Student: The target is a DUF4411 family protein from Alphaproteobacteria: MADIYCIDTSALIAAWYERYKPKRFPKLWDQFDQLVTEGRLVSSALVLAECQKRSPELHEWLLEREAMFLAPDQDVQLRSAHIINTYKGLVMAGKEKFAADPFVIATAEVHGYRVVTEEVGPTSLRKIPGVCNDLQVPWCNLIDLFDTEDWTLG

The starting binder is a nanobody: QVQLVESGGALVQPGGSLRLSCAASGFIIIFDTIRWYRQAPGKEREWVAGIISIVGHTKYEDSVKGRFTISRDDARNTVYLQMNSLKPEDTAVYYCAKESNRALRAGELYWGQGTQVTVSS

Folding the sequences together gives this model.
């Protein structure tokens, strides 16, 4: 079975603003869009809300692809609460209820997706990779995704 | 158990107003994108309006833009469709819907039972 990817805010921001800007890599964004159309690139509805606050231009692009942002069901909501309580350093104090990171991890855990993140720290329980490793939730970064999907950028 | 229950449909004269309600149970409505559809006799069901999860951004089909307003009351777990300046062509059964919470379930919607709106002289 081909992987289904659950992408976090860090990866979306890094791709859009830093590493793979759409003006320089238009074909890459067509490939992302194809993955969205196939239902293989998803995220949490909380990521869409987080991008609205942080990244207006990216948010506008994502709004046209709203179907990729999954509403957390009851199981995802319960697992997100567990992650918040177990991994205290993952979310800034006072922001737990609508923090996107726990919902990304929980969505992938409950439904069997692979987290895509540009966060660094595979042994840190304050970072998505470390929490994913502790929970045995598969994860990768953007380069890993490109390799898996056999995408070329040039 | 996910349920959506529409209400508020009625017979009204052209130019009149109605407010439809979509009460949700089995899920928390703020987390979901909720859409209104309508189906006139002999026609396919068509999208009318939507309110996007959490962010609350609203979208409208062109023929209702400026006349219909979708809104959300989180405390009542309910979405509304305010319909103003109603026309005979707005006559339809109105349905609210939410999408699946899973990838690869494209086209899988949870539907309400519908509420009849009739605009007639």
């Amino acid at each position: 079975m081909a992987d289904i990817y659950c992408i976090d805010t860090s990866a979306l921001i890094a791709a859009w603003y830093e590493r793979y800007k759409p003006k320089r890599f238009p074909k890459l964004w067509d490939q992302f869009d194809q993955l969205v159309t196939e239902g293989r690139l998803v995220s949490s509805a909380l990521v869409l809300a987080e991008c609205q606050k942080r990244s207006p231009e990216l948010h506008e692009w994502l709004l046209e692809r709203e179907a990729m942002f999954l509403a957390p069901d009851q199981d995802v909501q319960l697992r997100s609460a567990h992650i918040i309580n177990t991994y205290k350093g993952l979310v800034m104090a006072g922001k737990e209820k609508f923090a996107a990171d726990p919902f990304v991890i929980a969505t992938a855990e409950v439904h069997g997706y692979r987290v895509v993140t540009e966060e660094v720290g595979p042994t840190s329980l304050r970072k998505i990779p470390g929490v994913c490793n502790d929970l045995q939730v598969p994860w990768c970064n953007l380069i890993d995704l490109f390799d898996t999907e056999d995408w070329t950028l040039g | 158990q996910v349920q959506l229950v529409e209400s508020g449909g009625a017979l009204v004269q052209p130019g009149g107003s109605l407010r439809l309600s979509c009460a949700a149970s089995g899920f928390i409505i703020i987390f979901d994108t909720i859409r209104w559809y309508r189906q006139a006799p002999g026609k396919e069901r068509e999208w009318v309006a939507g309110i996007i999860s959490i962010v609350g951004h609203t979208k409208y089909e062109d023929s209702v833009k400026g006349r219909f307003t979708i809104s959300r009351d989180d405390a009542r777990n309910t979405v509304y469709l305010q319909m103003n300046s109603l026309k005979p062509e707005d006559t339809a059964v109105y349905y609210c819907a939410k999408e699946s919470n899973r990838a690869l379930r494209a086209g899988e919607l949870y539907w309400g039972q519908g509420t009849q709106v009739t605009v007639s002289s």

How does it sit on the target?

Tutor: Every structure and binding effect here comes from computation rather than experiment. Residues are numbered sequentially along each chain, not by an antibody scheme.

In CDR1, Phe31 lies against a largely nonpolar target patch. CDR2 lays Ile54 and Val55 on the target helix spanning Ala45 to Gln52, while binder Arg35 and Lys59 form salt bridges with target Glu66. CDR3 reaches target Ala71, His111, Tyr113 and Ile4. Each design is compared with its parent, the best design so far.

Student: Would Asn101Asp in CDR3 tighten or loosen the grip?

Tutor: Loosen it greatly, by prediction. Asn101 donates a hydrogen bond to the backbone of target Ala71 and rests against target Asp73. The mutant has no reliable placement, but aspartate lacks that donor and would plausibly repel Asp73.

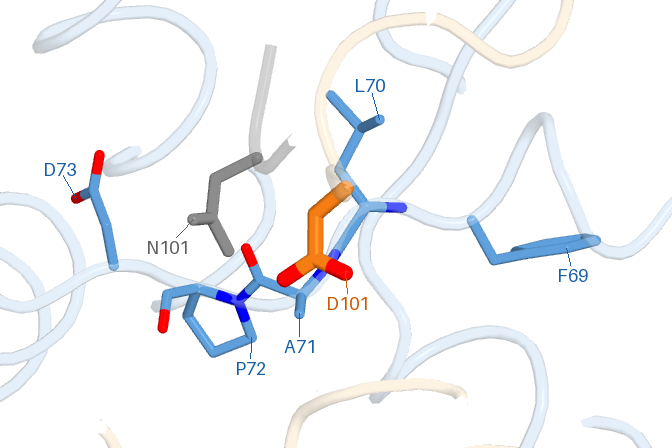
Asn101Asp laid onto the parent's pose, with the old side chain gray, the new one orange, and target residues including Ala71 and Asp73 blue. These views use one predicted model apiece and draw its polar contacts as dashes; a bond that most other predictions lack is treated as absent in the text.

Student: Where does Ala103Phe, also in CDR3, stand relative to the parent?

Tutor: Far behind in predicted binding. Ala103 nestles against target Ile4 and Tyr113, and its backbone hydrogen-bonds to Tyr113. The new contacts are uncertain, though a bulky ring may prevent that close approach.

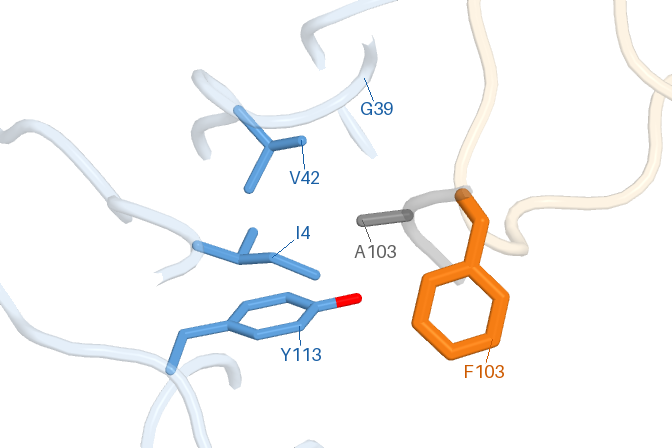
Ala103Phe beside target Ile4, Val42 and Tyr113.

Student: Can His57Val with Ala103Val out-bind the parent?

Tutor: No, it is predicted to fall far short. In the parent, CDR2's His57 leans on target Leu63. Valine might not reach as far there, and its branch might crowd position 103. Without a dependable model of the complex, or either mutation alone, the cause stays open.

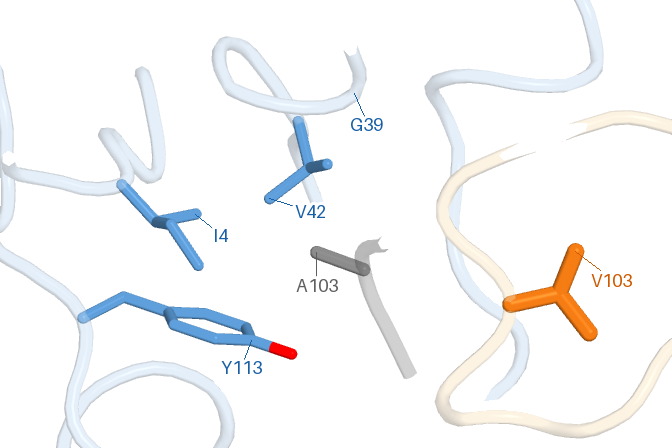
Ala103Val on the parent's pose, near target Ile4, Val42 and Tyr113.

Student: Would Ile28Tyr with Asn101Gln strengthen or weaken the hold?

Tutor: Weaken it sharply, the prediction says, leaving no convincing arrangement. Ile28 in CDR1 only grazes target Gln77. Glutamine keeps the amide at 101, but its extra carbon may misplace the bond to target Ala71. The larger tyrosine could also contribute.

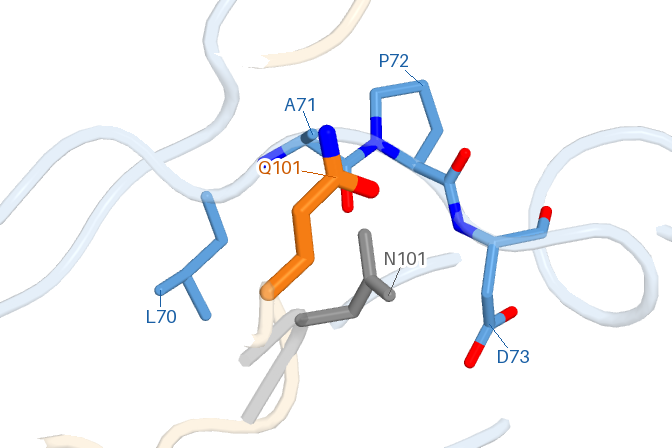
Asn101Gln on the parent's pose, near target Ala71 and Asp73.

Student: How does Phe31Leu with Arg102Leu compare?

Tutor: It is computed to trail far behind. Phe31 contacts target Leu46, Pro72, Gln77 and Phe98, while Arg102 in CDR3 lies against target His111. Neither leucine can be placed with confidence. Losing the broad ring, the long charged side chain, or both may be responsible.

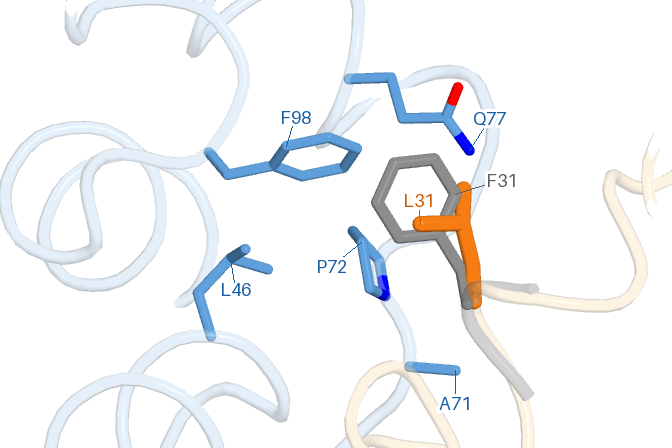
Phe31Leu on the parent's pose, among target Leu46, Pro72, Gln77 and Phe98.

Student: Can Phe31Ser with Ser53Pro beat the parent?

Tutor: No, predicted binding is much poorer, with no settled pose. Serine is probably too small to cover the patch under Phe31. Ser53 merely brushes target Ala45, but proline could reshape CDR2 just before Ile54 and Val55. These effects cannot be separated.

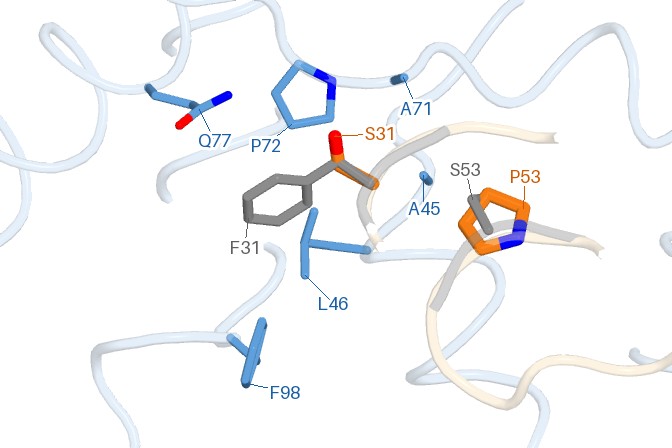
Phe31Ser and Ser53Pro on the parent's pose, near target Ala45, Leu46 and Pro72.

Student: Would Asn101Leu with Leu104Thr tighten or loosen things?

Tutor: The modelled grip loosens greatly, and the binder's position becomes unclear. Leucine's side chain cannot hydrogen-bond to target Ala71, and threonine offers less nonpolar surface where Leu104 meets target Ile4 and Gly39. Losing that bond would fit the other designs at 101, though this pair does not prove it.

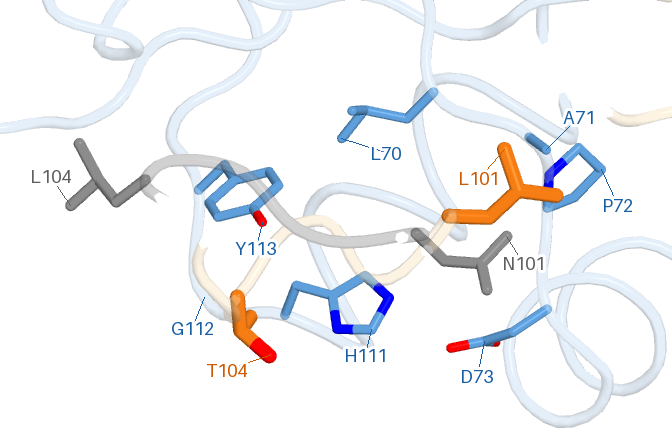
Asn101Leu and Leu104Thr on the parent's pose, with target Ala71, Asp73 and Tyr113.

Student: Where does Phe31Tyr stand?

Tutor: Ahead in predicted binding, so it becomes the parent. Tyrosine keeps the ring against target Leu46, Pro72 and Gln77 but gives up target Phe98. Elsewhere, binder Val55 gains contact with target His59. The hydroxyl may suit the patch's polar edge or shift the seating, although no new hydrogen bond appears.

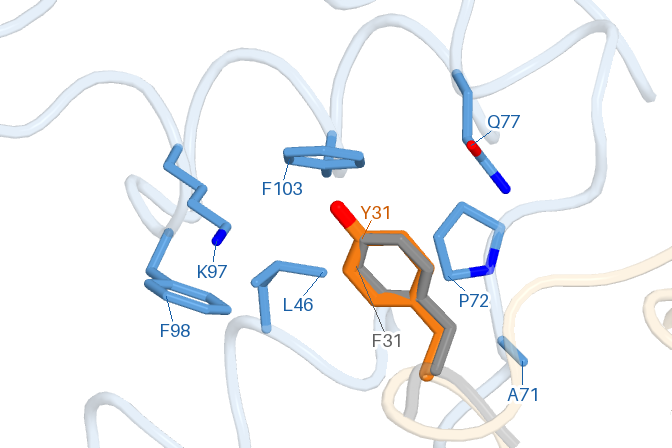
Phe31Tyr among target Leu46, Pro72, Gln77 and Phe98.

Student: Can Leu104Gly out-bind this parent?

Tutor: No, the prediction is roughly a tie, so leucine stays. Glycine loses the contact with target Ile4 and only skims target Gly39, and binder Val55 slips off target His59. Leucine's contacts apparently bring little net benefit.

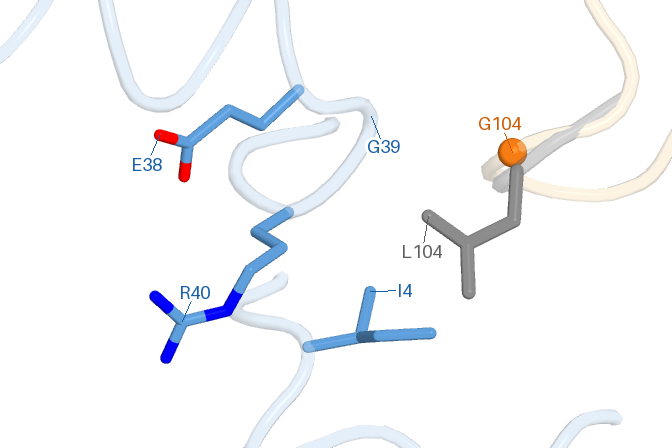
Leu104Gly beside target Ile4 and Gly39.

Student: Would Ile54Val with Ala103His firm up or relax the grip?

Tutor: It is expected to be far looser, and no trustworthy complex emerges. Ile54 covers target Ala45, Leu46 and Ala49. Valine removes a carbon from that hydrophobic contact, while histidine adds bulk near target Tyr113. Either could hurt.

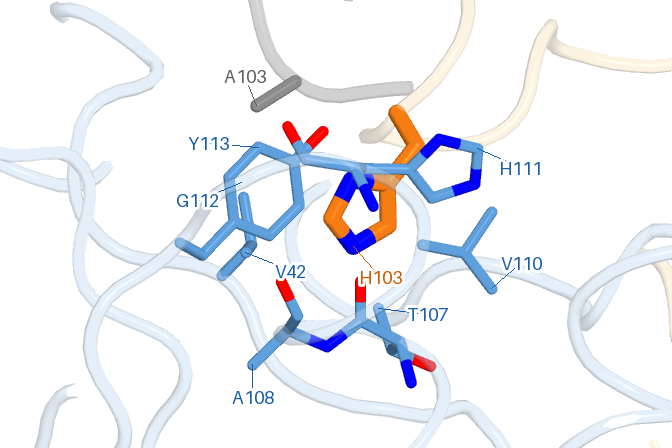
Ala103His on the parent's pose, near target Val42, His111 and Tyr113.

Student: Where does Glu99Arg with Arg102Lys, both in CDR3, stand?

Tutor: Ahead of the parent by prediction, and both are carried forward. Glu99 has no steady partner, whereas Arg99 forms a salt bridge with target Glu66 and touches target Ala67. Binder Thr33 also gains a hydrogen bond to Glu66, and Lys102 keeps the contact with target His111. Reversing the charge near Glu66 is a plausible explanation, but neither mutation appears alone.

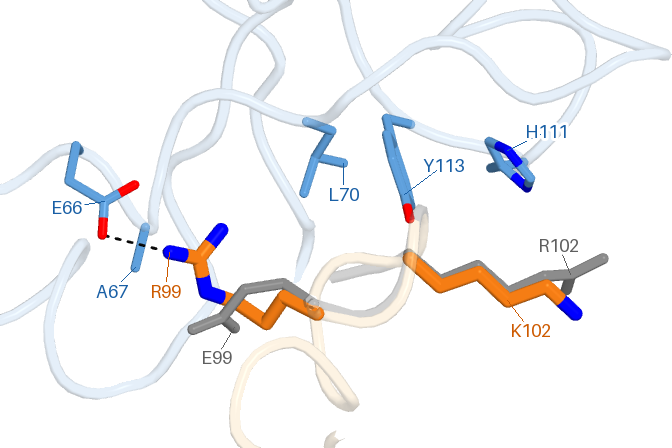
Glu99Arg and Arg102Lys with target Glu66, Ala67 and His111.

Student: Can Leu104Gly with Gly107Glu outdo that design?

Tutor: Yes, it is predicted to bind better and becomes the parent. Gly104 again gives up target Ile4, and position 107 in CDR3 has no lasting target contact before or after, so the contacts do not explain the gain. The earlier tie for Leu104Gly hints at Glu107 or the combination, though the parent differs.

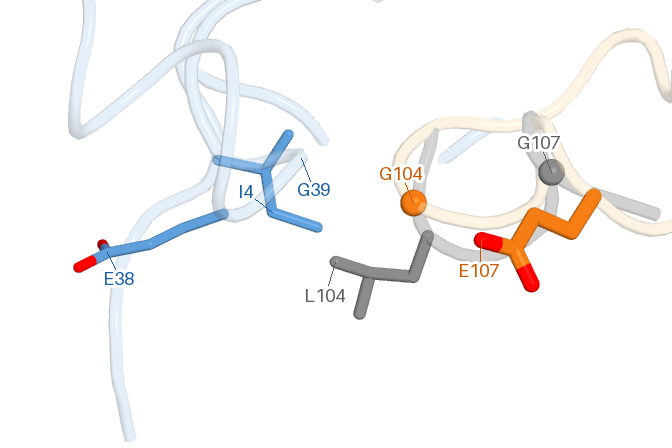
Leu104Gly and Gly107Glu with target Ile4, Glu38 and Gly39.

Student: Would Lys102Leu with Gly104Leu tighten or loosen the grip?

Tutor: Loosen it, in the model, so the parent stays. Leu102 still meets target His111, and Leu104 restores packing against target Ile4 and Gly39, yet the extra contact does not pay. Since the swap at 104 makes little difference in an earlier design, position 102 may prefer a long, positive side chain.

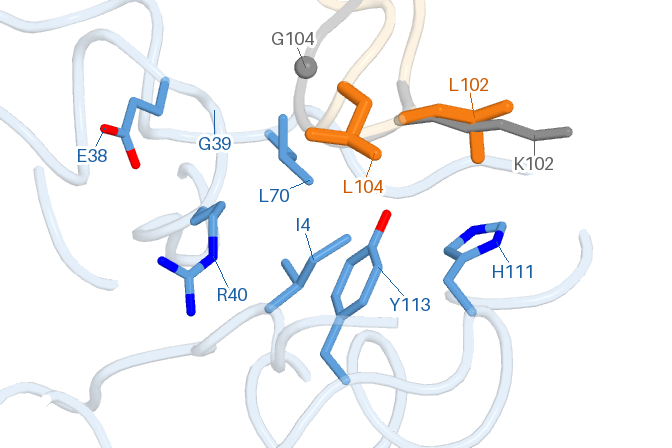
Lys102Leu and Gly104Leu with target Ile4, Gly39 and His111.

Student: How does Arg99Asn with Asn101Lys rank against the parent?

Tutor: Far behind in computed binding, with no well-defined fit. Asparagine cannot replace Arg99's salt bridge to target Glu66. Lysine at 101 might seem suited to target Asp73, but is probably too long to preserve the bond to target Ala71. Both losses may count.

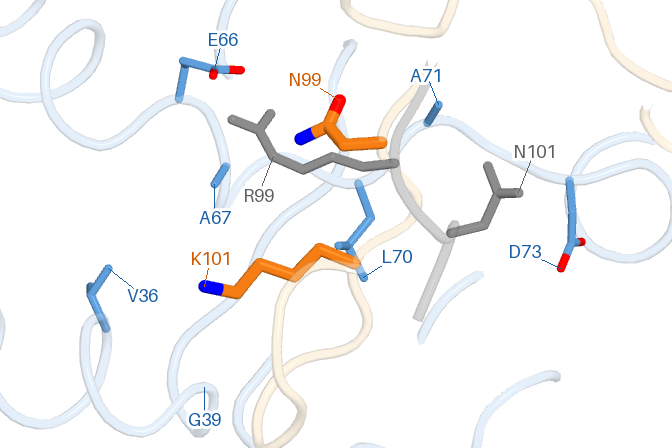
Arg99Asn and Asn101Lys on the parent's pose, near target Glu66, Ala71 and Asp73.

Student: Can Ile28Leu with Arg99Trp out-bind the parent?

Tutor: No, it falls far short in the prediction. Trp99 lies against target Glu66 and Ala67 without a salt bridge, and Leu28 loses the faint touch on target Gln77. Binder Lys59 pairs with Glu66, while binder Ile30 and Tyr31 gain target Phe98 and Phe103, respectively. However, binder Asp32 and Asn101 lose their links to target Ala71, and Ile54 loses target Ala45. This suggests a shifted interface whose gains do not cover its losses.

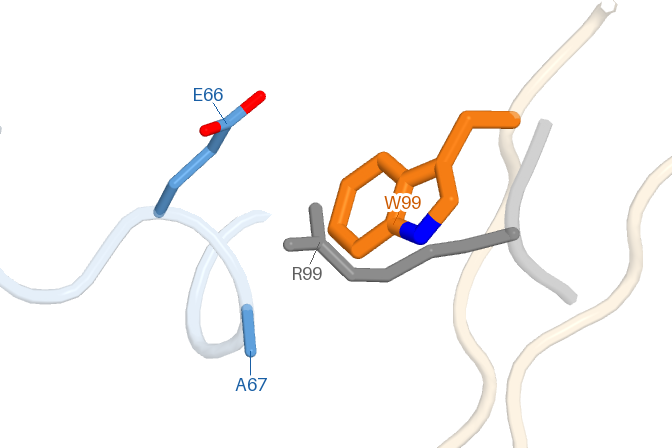
Arg99Trp beside target Glu66 and Ala67.

Student: Would Ile54Val with Ala103Ile strengthen or weaken the hold?

Tutor: The predicted hold is far weaker, with no credible docked arrangement. In this parent, Ala103 fits against target Ile4, Val42 and Tyr113. Isoleucine may overfill that space, while Val54 may cover the target helix less well. Ile54Val only appears alongside a larger residue at 103, so its own cost is unknown.

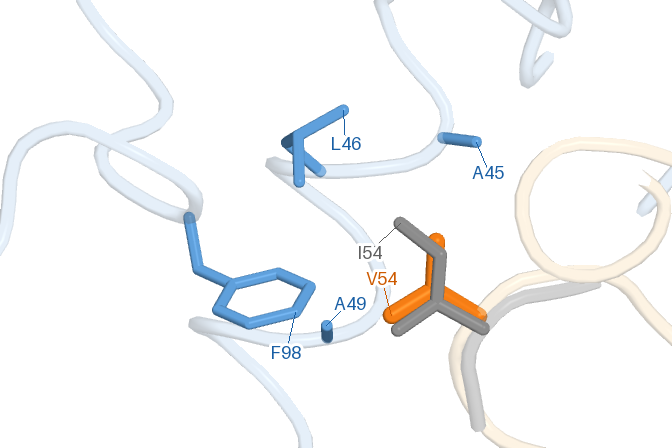
Ile54Val beside target Ala45, Leu46 and Ala49.

Student: Which design is best overall?

Tutor: The one carrying Phe31Tyr, Glu99Arg, Arg102Lys, Leu104Gly and Gly107Glu: QVQLVESGGALVQPGGSLRLSCAASGFIIIYDTIRWYRQAPGKEREWVAGIISIVGHTKYEDSVKGRFTISRDDARNTVYLQMNSLKPEDTAVYYCAKRSNKAGRAEELYWGQGTQVTVSS

It is predicted to bind far better than the start, with moderate confidence in the modelled interface.

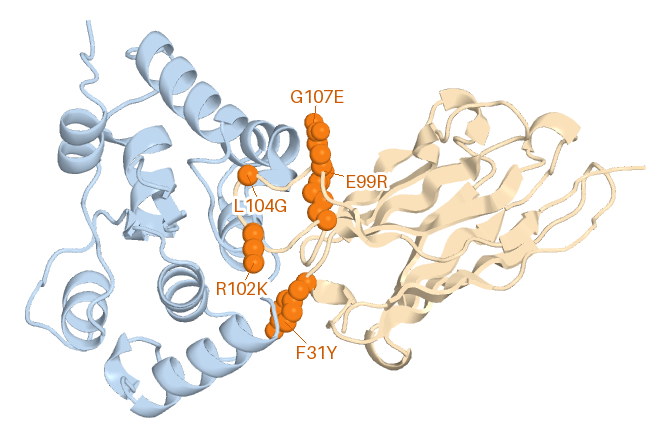
The final complex, with the target pale blue, the binder pale orange, and side chains that differ from the start as orange spheres.

Student: What does this target want from a binder?

Tutor: The predictions favor an aromatic ring at binder position 31, tyrosine over phenylalanine, against target Leu46, Pro72 and Gln77. The best design keeps hydrophobic Ile54 and Val55 on the neighbouring target helix, and surrounds target Glu66 with positive or hydrogen-bonding partners: Arg35, Arg99 and Thr33.

In CDR3, they favor Asn101 for its bond to the backbone of target Ala71, lysine or arginine at 102 beside target His111, and small Ala103 against target Ile4, Val42 and Tyr113. Position 104 can do without a side chain, and Glu107 accompanies a gain without steadily touching the target.

They argue most directly against aspartate at 101 and bulk at 103. Paired mutations also caution against other replacements for Asn101, removing the ring at 31, or giving up the positive charges at 99 and 102.